# Minibinder mutations at the surface of a protein adenylyltransferase

The target was a protein adenylyltransferase from Methanosarcinaceae.

Target sequence: MENADRHKELFEKISLFLQKEGATKVAVFGSYARGEEKPESDIDILVEFSETKGLLTLVRIERELSELLRLKVDLLTEESISPYLIDGIKREAKVIST

Starting minibinder: MIEEMLRLLDRLTAREALEVLREIDPDRAAYVEAIERSGGGGKAAREQLRDAFLAYFAEHIDEESQERYADLVEEVLAERRARRR

Folding the sequences together gives this model.
């Protein structure tokens, strides 16, 4: 119960925060998507925005989200990922907001 | 002054910013690329890229360097427009 509630609330926080920043799709991948996360694990997020975000804005969004969640956040966009890796990440990803 | 250079920087994606950094500070650009190749989802590379530009701006306060940087930013943005239409 507690872990499921935490993940539900965690994913809702992520979705709401990123939607306010203009996200049109939010997904989780990596250890949090596989249920293998440890306390020190980053949360890996694949995000699509309605408008391309500049470098400094993306760094800010990532930092602020990390502060909100009290977790290390790795915020990826499709443009930041190797073409060889993106298909695998998309297949693993669990969409939490559209 | 530095605020304006940061505003220009934020008009670029991380990939585009790296293109500019390659022109103005190839050694720092190579370091960012090495971090990117080591993995980690790009977070470390993006933070190093931001820090590289902050260092460049602190080291090059003269008007000519700032104008060259601004011209390169506009050149990259013009290339973006050409690729899309």
């Amino acid at each position: 119960m507690e872990n499921a509630d935490r993940h539900k609330e965690l994913f809702e926080k992520i979705s709401l925060f990123l939607q306010k920043e203009g996200a049109t799709k939010v997904a989780v991948f990596g250890s949090y998507a596989r249920g293998e996360e440890k306390p020190e694990s980053d949360i890996d997020i694949l995000v699509e925005f309605s408008e391309t975000k500049g470098l400094l804005t993306l760094v800010r969004i990532e930092r602020e989200l990390s502060e909100l969640l009290r977790l290390k956040v790795d915020l990826l966009t499709e443009e930041s990922i190797s073409p060889y890796l993106i298909d695998g990440i998309k297949r693993e990803a669990k969409v939490i907001s559209t | 002054m530095i605020e304006e250079m940061l505003r220009l920087l934020d008009r670029l994606t991380a990939r585009e910013a790296l293109e500019v950094l390659r022109e103005i500070d190839p050694d720092r650009a190579a370091y960012v690329e090495a971090i990117e190749r080591s993995g980690g989802g790009g977070k470390a590379a993006r933070e190093q890229l931001r820090d590289a530009f902050l260092a460049y701006f602190a080291e090059h306060i003269d008007e000519e360097s700032q104008e060259r940087y601004a011209d390169l930013v506009e050149e990259v943005l013009a290339e973006r427009r050409a690729r899309r239409r």

All structures and binding outcomes described here came from computation, not experiment.

## The first helix and the target's Leu55 and Leu56

The first mutant put phenylalanine in place of the binder's Leu9, which rested against the target's Leu55 and Leu56, and isoleucine in place of Leu12, a loop residue whose backbone hydrogen-bonded to that of the same Leu55. Its predicted grip was greatly loosened relative to the starting design, which served as the reference. No reliable bound arrangement emerged, so neither mutation could be singled out.

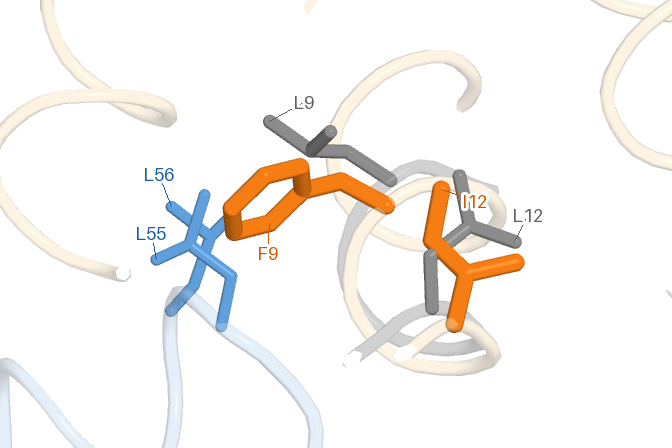
Phenylalanine 9 and isoleucine 12 overlaid on the reference pose near the target's Leu55 and Leu56, with old side chains gray, new ones orange and target residues blue. Only one of the repeated predictions is pictured each time, with dashes for its possible hydrogen bonds; the description keeps to bonds found in a majority of the models.

Next came methionine in place of both Leu12 and Leu49, a fourth-helix residue that lay against the target's Leu55. Predicted binding was weakened. Both positions kept their contacts, but the binder's Lys43 and Arg46 lost their hold on the target's Asp74, hinting at a small shift in how the binder sat.

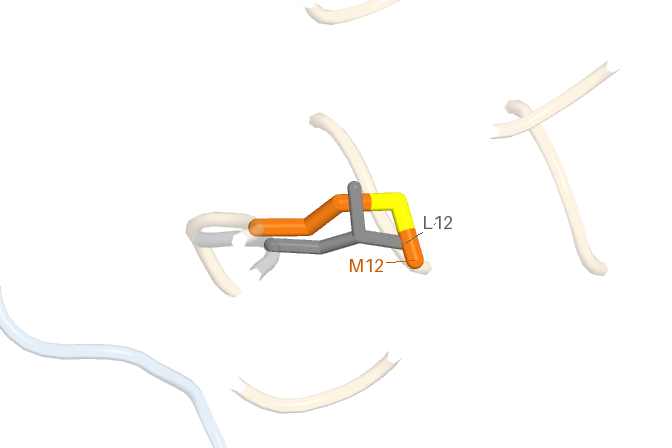
Methionine in place of Leu12, with no target residue near enough to draw.

Tyrosine went in place of both Leu9 and Ala14, a second-helix residue that grazed the target's Leu55. The target was predicted to be engaged far worse than by the reference, and the binder could not be placed with confidence. Bulky rings may have crowded the space around that leucine.

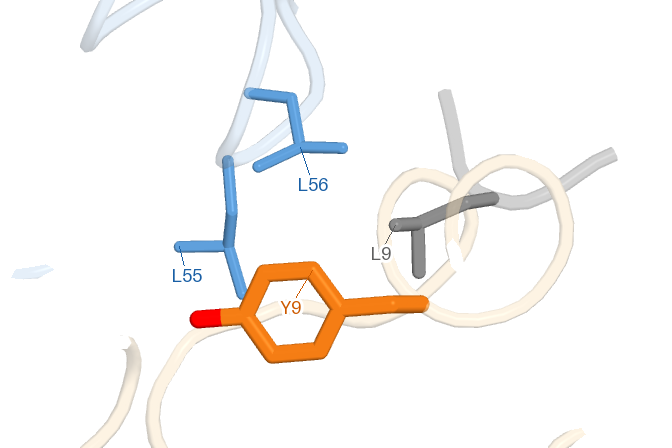
Tyrosine in place of Leu9, beside the target's Leu55 and Leu56.

Valine in place of Leu9 was paired with threonine in place of Asp10. This first-helix aspartate touched the target's Gly54, Leu56 and Thr57, and hydrogen-bonded to the backbone of Leu55 through Thr57 and to the Thr57 side chain. The prediction was for much looser binding, with no dependable pose. A carboxylate can cap the exposed backbone NH groups where a helix begins, a role that threonine probably could not reproduce.

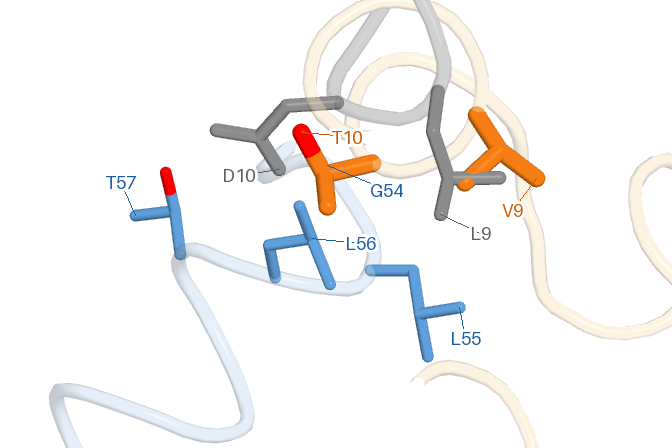
Valine 9 and threonine 10 overlaid on the reference pose beside the target's Gly54 through Thr57.

Valine in place of Leu9 returned, now with arginine in place of Glu23, a second-helix residue with no lasting target contact. In the model, this appeared to impair binding. The binder's Arg23 stayed clear of the target, while Val9 reached the target's Leu56 but not Leu55. With larger and smaller replacements both faring poorly, leucine seemed the best fit.

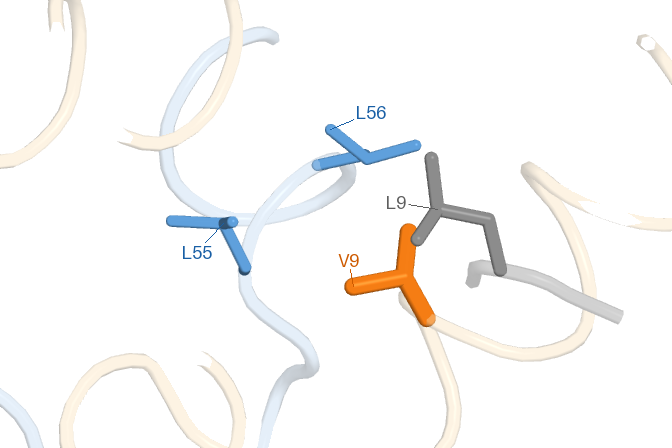
Valine in place of Leu9, beside the target's Leu55 and Leu56.

## The rim and the approach to the target's Asp74

Valine in place of Ala14, on the fringe of the target's Leu55, came with proline in place of Ile61, a loop residue away from the interface. The pair left predicted binding about the same and was not kept. The binder's Val14 met the target's Ser80, apparently to little benefit, and Pro61 formed no steady contact.

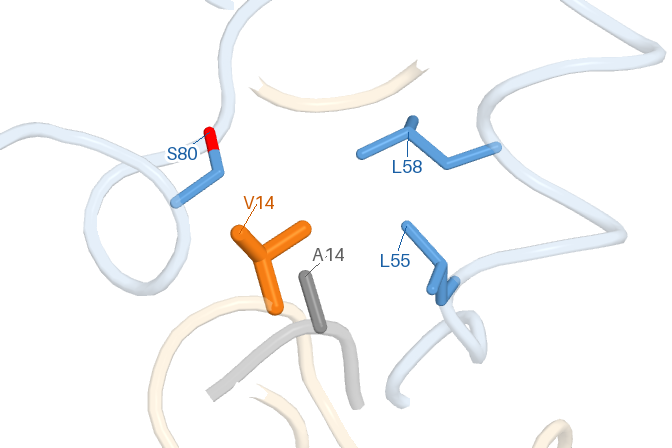
Valine in place of Ala14, near the target's Leu55, Leu58 and Ser80.

The binder was then given histidine in place of Gly41, a loop residue that skimmed the target's Asp74, and arginine in place of Lys43, which leaned on the target's Glu62 and Asp74 from the fourth helix. Its predicted grip was tightened, and this mutant became the reference. The binder's His41 remained marginal. Arg43 touched the target's Glu62 and Val73, hydrogen-bonded to the Val73 backbone, and bonded to Asp74 through its own backbone. Arginine's longer reach and extra hydrogen-bond donors plausibly suited this exposed strand, though the mutation was not tested alone.

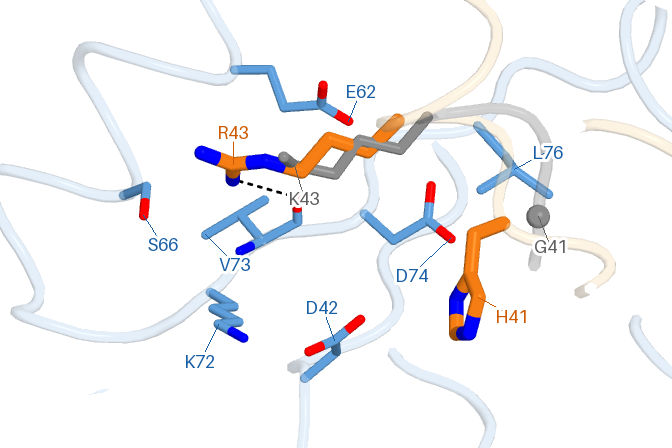
Arginine 43 and histidine 41 near the target's Asp42, Glu62, Val73 and Asp74.

Phenylalanine in place of Asp10, the hydrogen-bond partner of the target's Leu55 through Thr57, was combined with glycine in place of the peripheral Ala14. Predicted binding weakened. The binder's Phe10 touched only the target's Leu56, with none of the hydrogen bonds. Its Leu6 and Leu9 lost contact with the target's Leu56 and Leu55 respectively, and its Arg46 lost the salt bridge to Asp74. A hydrophobic ring seemed a poor substitute for a polar anchor.

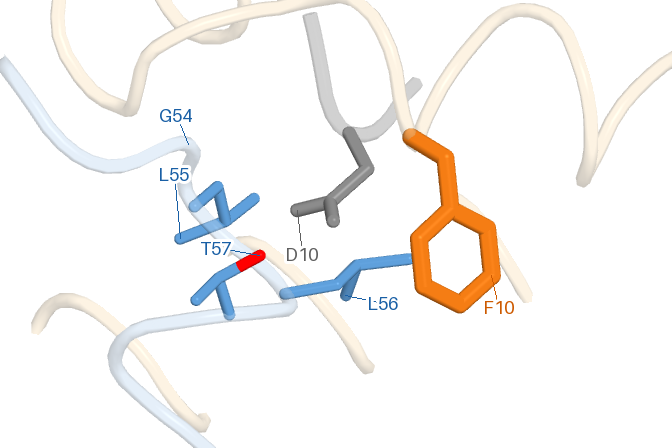
Phenylalanine in place of Asp10, beside the target's Gly54 through Thr57.

Leucine went in place of Arg11 in the first helix, and asparagine in place of His60 in a loop; neither original residue held on to the target. The mutant was predicted to engage the target about as well as the reference, and was not kept. The new side chains also stayed out of the interface, which probably explained the indifference.

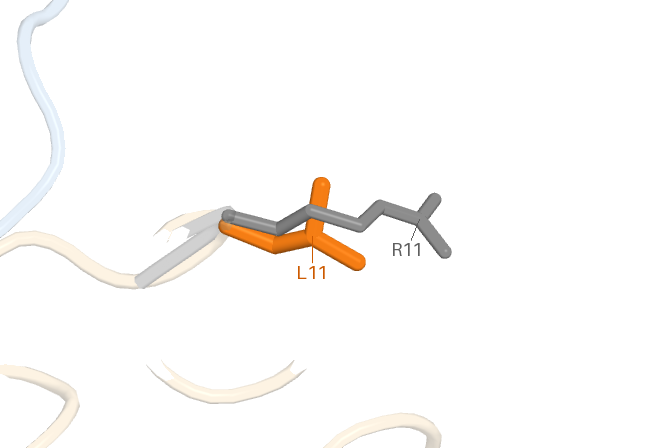
Leucine in place of Arg11, with no target residue within drawing distance.

## The second and fourth helices

Histidine in place of Ala14 accompanied tyrosine in place of Arg50. In the reference, that fourth-helix arginine lay across the target's Leu56 and Val59, close to the similarly charged Arg63. Binding was predicted to be much looser. The binder's His14 reached the target's Ser80, but Tyr50 kept only Leu56, and the salt bridge from the binder's Arg46 to Asp74 vanished. Removing a nearby like charge apparently did not make up for the losses.

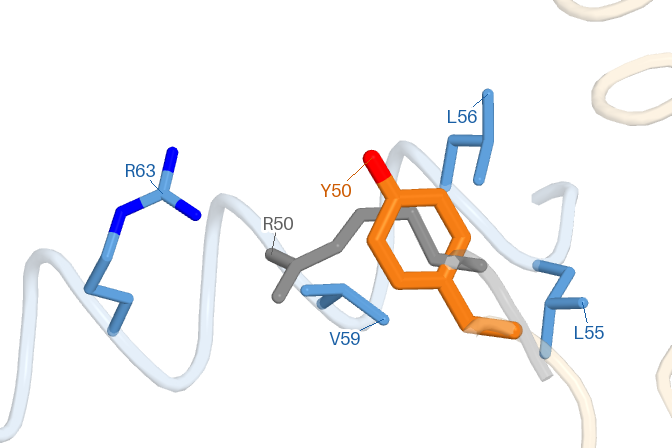
Tyrosine in place of Arg50, near the target's Leu55, Leu56, Val59 and Arg63.

Arginine in place of Leu12 was modeled with tryptophan in place of Ala17, a second-helix residue just within reach of the target's Leu55. The pair appeared to impair predicted binding severely. The backbone bond at position 12 survived, and the binder's Trp17 pressed against the target's Leu55, but its Leu9 and Leu49 no longer did. The large ring may have displaced the leucines that had cradled that residue.

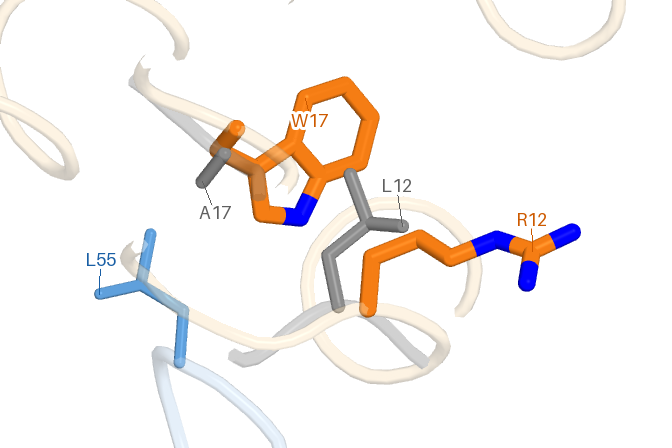
Arginine 12 and tryptophan 17 beside the target's Leu55.

Phenylalanine in place of Leu12 came with histidine in place of Arg50, the neighbor of the target's Leu56 and Val59. Swapped into the reference, they sharply reduced predicted binding. Position 12 kept its backbone bond, while His50, like tyrosine, missed the target's Val59, and the binder's Arg46 again parted from Asp74. Arginine's long, flexible chain may have covered this hydrophobic patch better than either ring.

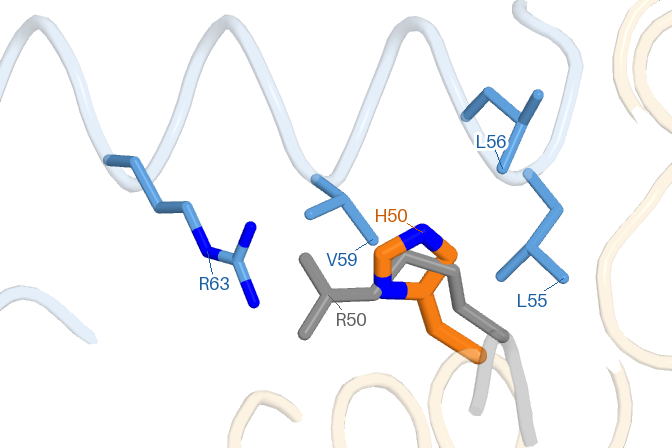
Histidine in place of Arg50, near the target's Leu55, Leu56, Val59 and Arg63.

Tryptophan in place of Ala17 was next joined by leucine in place of Arg46. From the fourth helix, this arginine touched the target's Leu55, formed salt bridges with Glu62 and Asp74, and hydrogen-bonded to the Leu75 backbone. The predicted grip was greatly loosened. The binder's Leu46 merely touched the target's Leu58, leaving the acids without this positive partner. Trp17 again met the target's Leu55 as the binder's Leu9 lost it, so both mutations may have contributed.

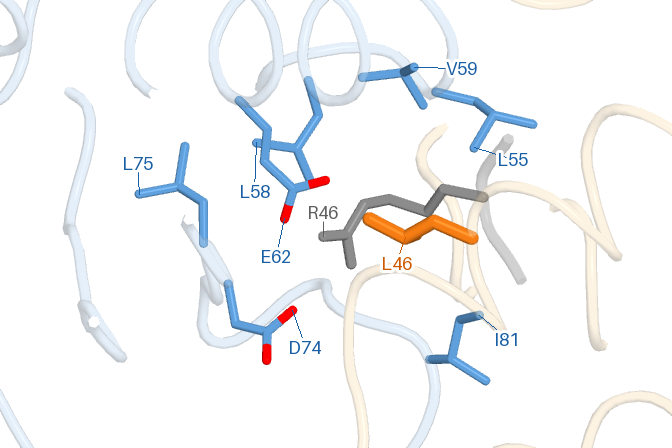
Leucine in place of Arg46, near the target's Leu58, Glu62, Asp74 and Leu75.

Serine in place of the hydrogen-bonding Asp10 was introduced with arginine in place of Ala17, next to the target's Leu55. Predicted binding was much weakened, and no trustworthy complex was obtained. Serine, like threonine and phenylalanine, lacked the carboxylate that seemed to suit position 10, although the added bulk and charge at 17 could also have mattered.

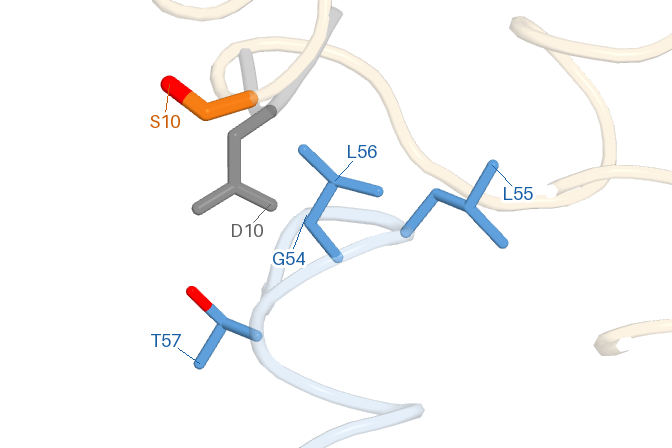
Serine in place of Asp10, overlaid on the reference pose beside the target's Gly54 through Thr57.

Proline in place of Ala17 was paired with lysine in place of Arg46, the bridge between the target's Glu62 and Asp74. The target was predicted to be engaged far worse, and the binding mode was uncertain. Lysine preserved the charge, whereas proline can disrupt a helix, making it the likelier but unproven cause.

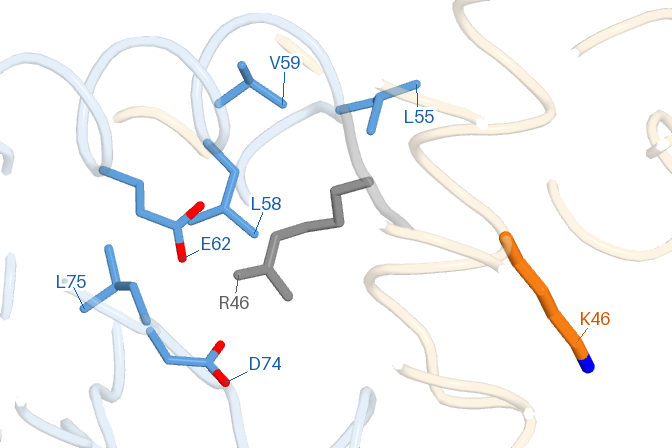
Lysine in place of Arg46, overlaid on the reference pose near the target's Glu62, Asp74 and Leu75.

## The target's acidic patch and its Glu79 to Ser82 loop

Phenylalanine in place of Leu12 was combined with alanine in place of Arg15, a second-helix residue that hydrogen-bonded to the backbone of the target's Glu79. The prediction pointed to far looser binding. The binder's Phe12 kept its backbone bond, but Ala15 lost touch with the target. The missing hydrogen bond may have mattered, yet every mutant altering Leu12 had fared poorly, for reasons its contacts did not reveal.

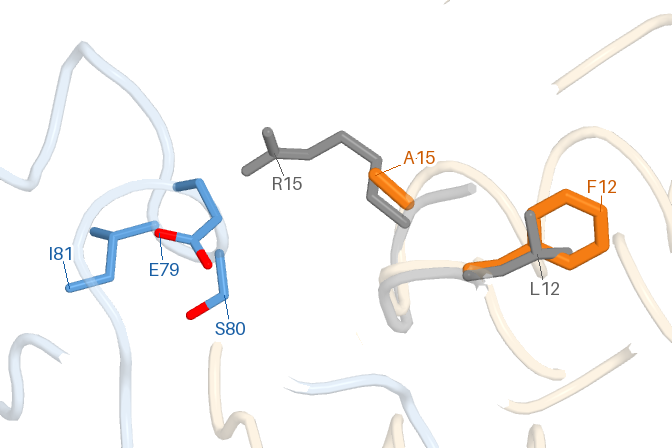
Phenylalanine 12 and alanine 15, with the target's Glu79, Ser80 and Ile81.

Lysine in place of the salt-bridging Arg46 was modeled again, with arginine in place of Glu47, whose negative charge sat near the target's Glu62. This appeared to enhance predicted binding, and both mutations entered the reference. The binder's Lys46 retained the salt bridges to the target's Glu62 and Asp74 and the bond to the Leu75 backbone, while touching Leu55 and Leu58. Arg47 formed its own salt bridge with Glu62, and the backbone of the binder's Gly42 bonded to Asp74. Turning repulsion into attraction probably helped, and lysine's tolerance here cast further suspicion on the earlier proline.

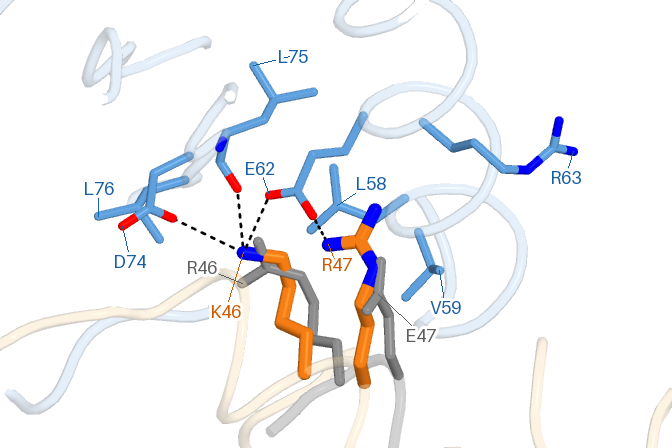
Lysine 46 and arginine 47 near the target's Leu58, Glu62, Asp74 and Leu75.

Asparagine went in place of Arg15, which by then only brushed the target's Glu79 through Ser82, and glycine returned in place of His41, on the margin of the target's Asp74. The change boosted predicted binding, giving a new reference. The binder's Gly41 stayed peripheral. Asn15 nestled against the target's Glu79 and Ser80, hydrogen-bonded to the backbones of Glu79 and Ile81, and also bonded to Glu79 through its own backbone. A short amide, able to donate and accept hydrogen bonds, probably fitted this loop better than long arginine or nonpolar alanine.

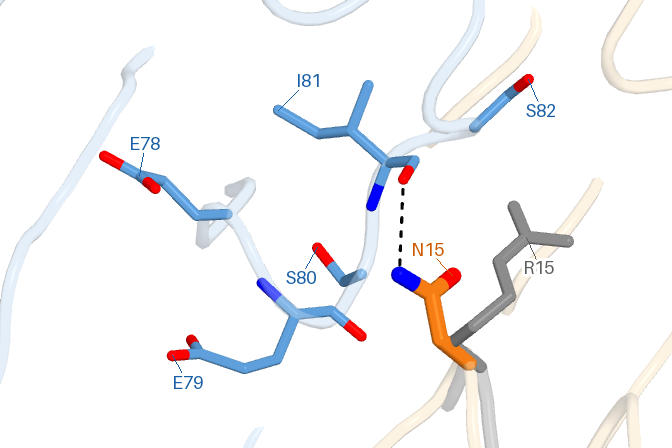
Asparagine in place of Arg15, beside the target's Glu78 through Ser82.

Arginine in place of Glu36, a third-helix residue that touched the target's Ser82 and bonded to its backbone, came with phenylalanine in place of Leu49, against the target's Leu55. The predicted grip was greatly loosened. Phe49 kept its contact and Arg36 bonded to the backbones of the target's Ser80 and Ile81, but the binder's Asn15 no longer lay against Glu79 and Ser80. Arginine may have competed for that loop, or phenylalanine may have crowded the target's Leu55.

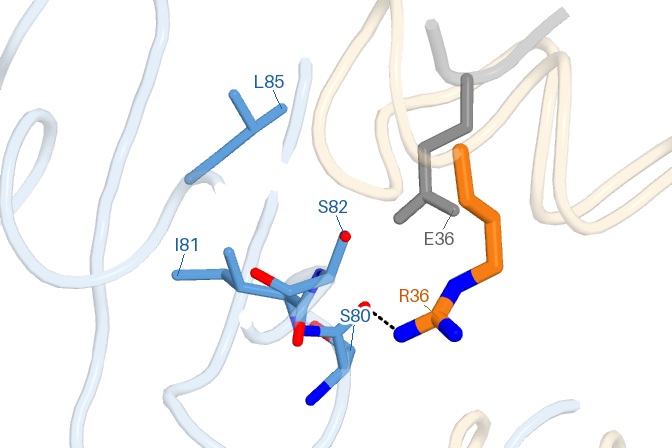
Arginine in place of Glu36, near the target's Ser80, Ile81, Ser82 and Leu85.

## What this target asked of a binder

The best design carried asparagine in place of Arg15, arginine in place of Lys43, lysine in place of Arg46 and arginine in place of Glu47. It was predicted to bind far better than the starting design, with a confidently modeled interface.

Best design: MIEEMLRLLDRLTANEALEVLREIDPDRAAYVEAIERSGGGGRAAKRQLRDAFLAYFAEHIDEESQERYADLVEEVLAERRARRR

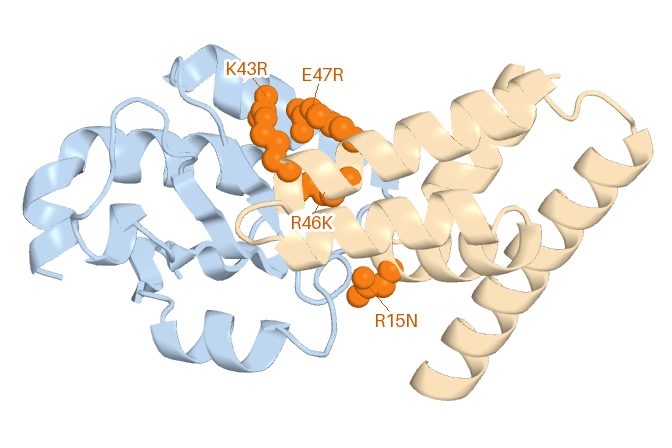
The whole final complex, with the target pale blue, the binder pale orange and side chains that differ from the start shown as orange spheres.

Around the target's Leu55 and Leu56, the predictions favored keeping the binder's leucines at 6, 9, 12 and 49, a small Ala17 and the long chain of Arg50. They favored Asp10 as the anchor to the backbone of the target's Leu55 through Thr57.

Facing the target's Glu62 and Asp74, they favored positive side chains: Arg43, Lys46 and Arg47, with the first two also bonding to the exposed strand backbone. Along the target's Glu79 to Ser82 loop, they favored a short polar Asn15, with Glu36 retained beside Ser82.

Since mutations came in pairs, individual contributions remained inferences. Overall, the predictions argued against aromatic rings crowding the target's leucines, proline at binder position 17, an acid facing the target's Glu62, and giving up either the carboxylate at binder position 10 or the positive charge at 46.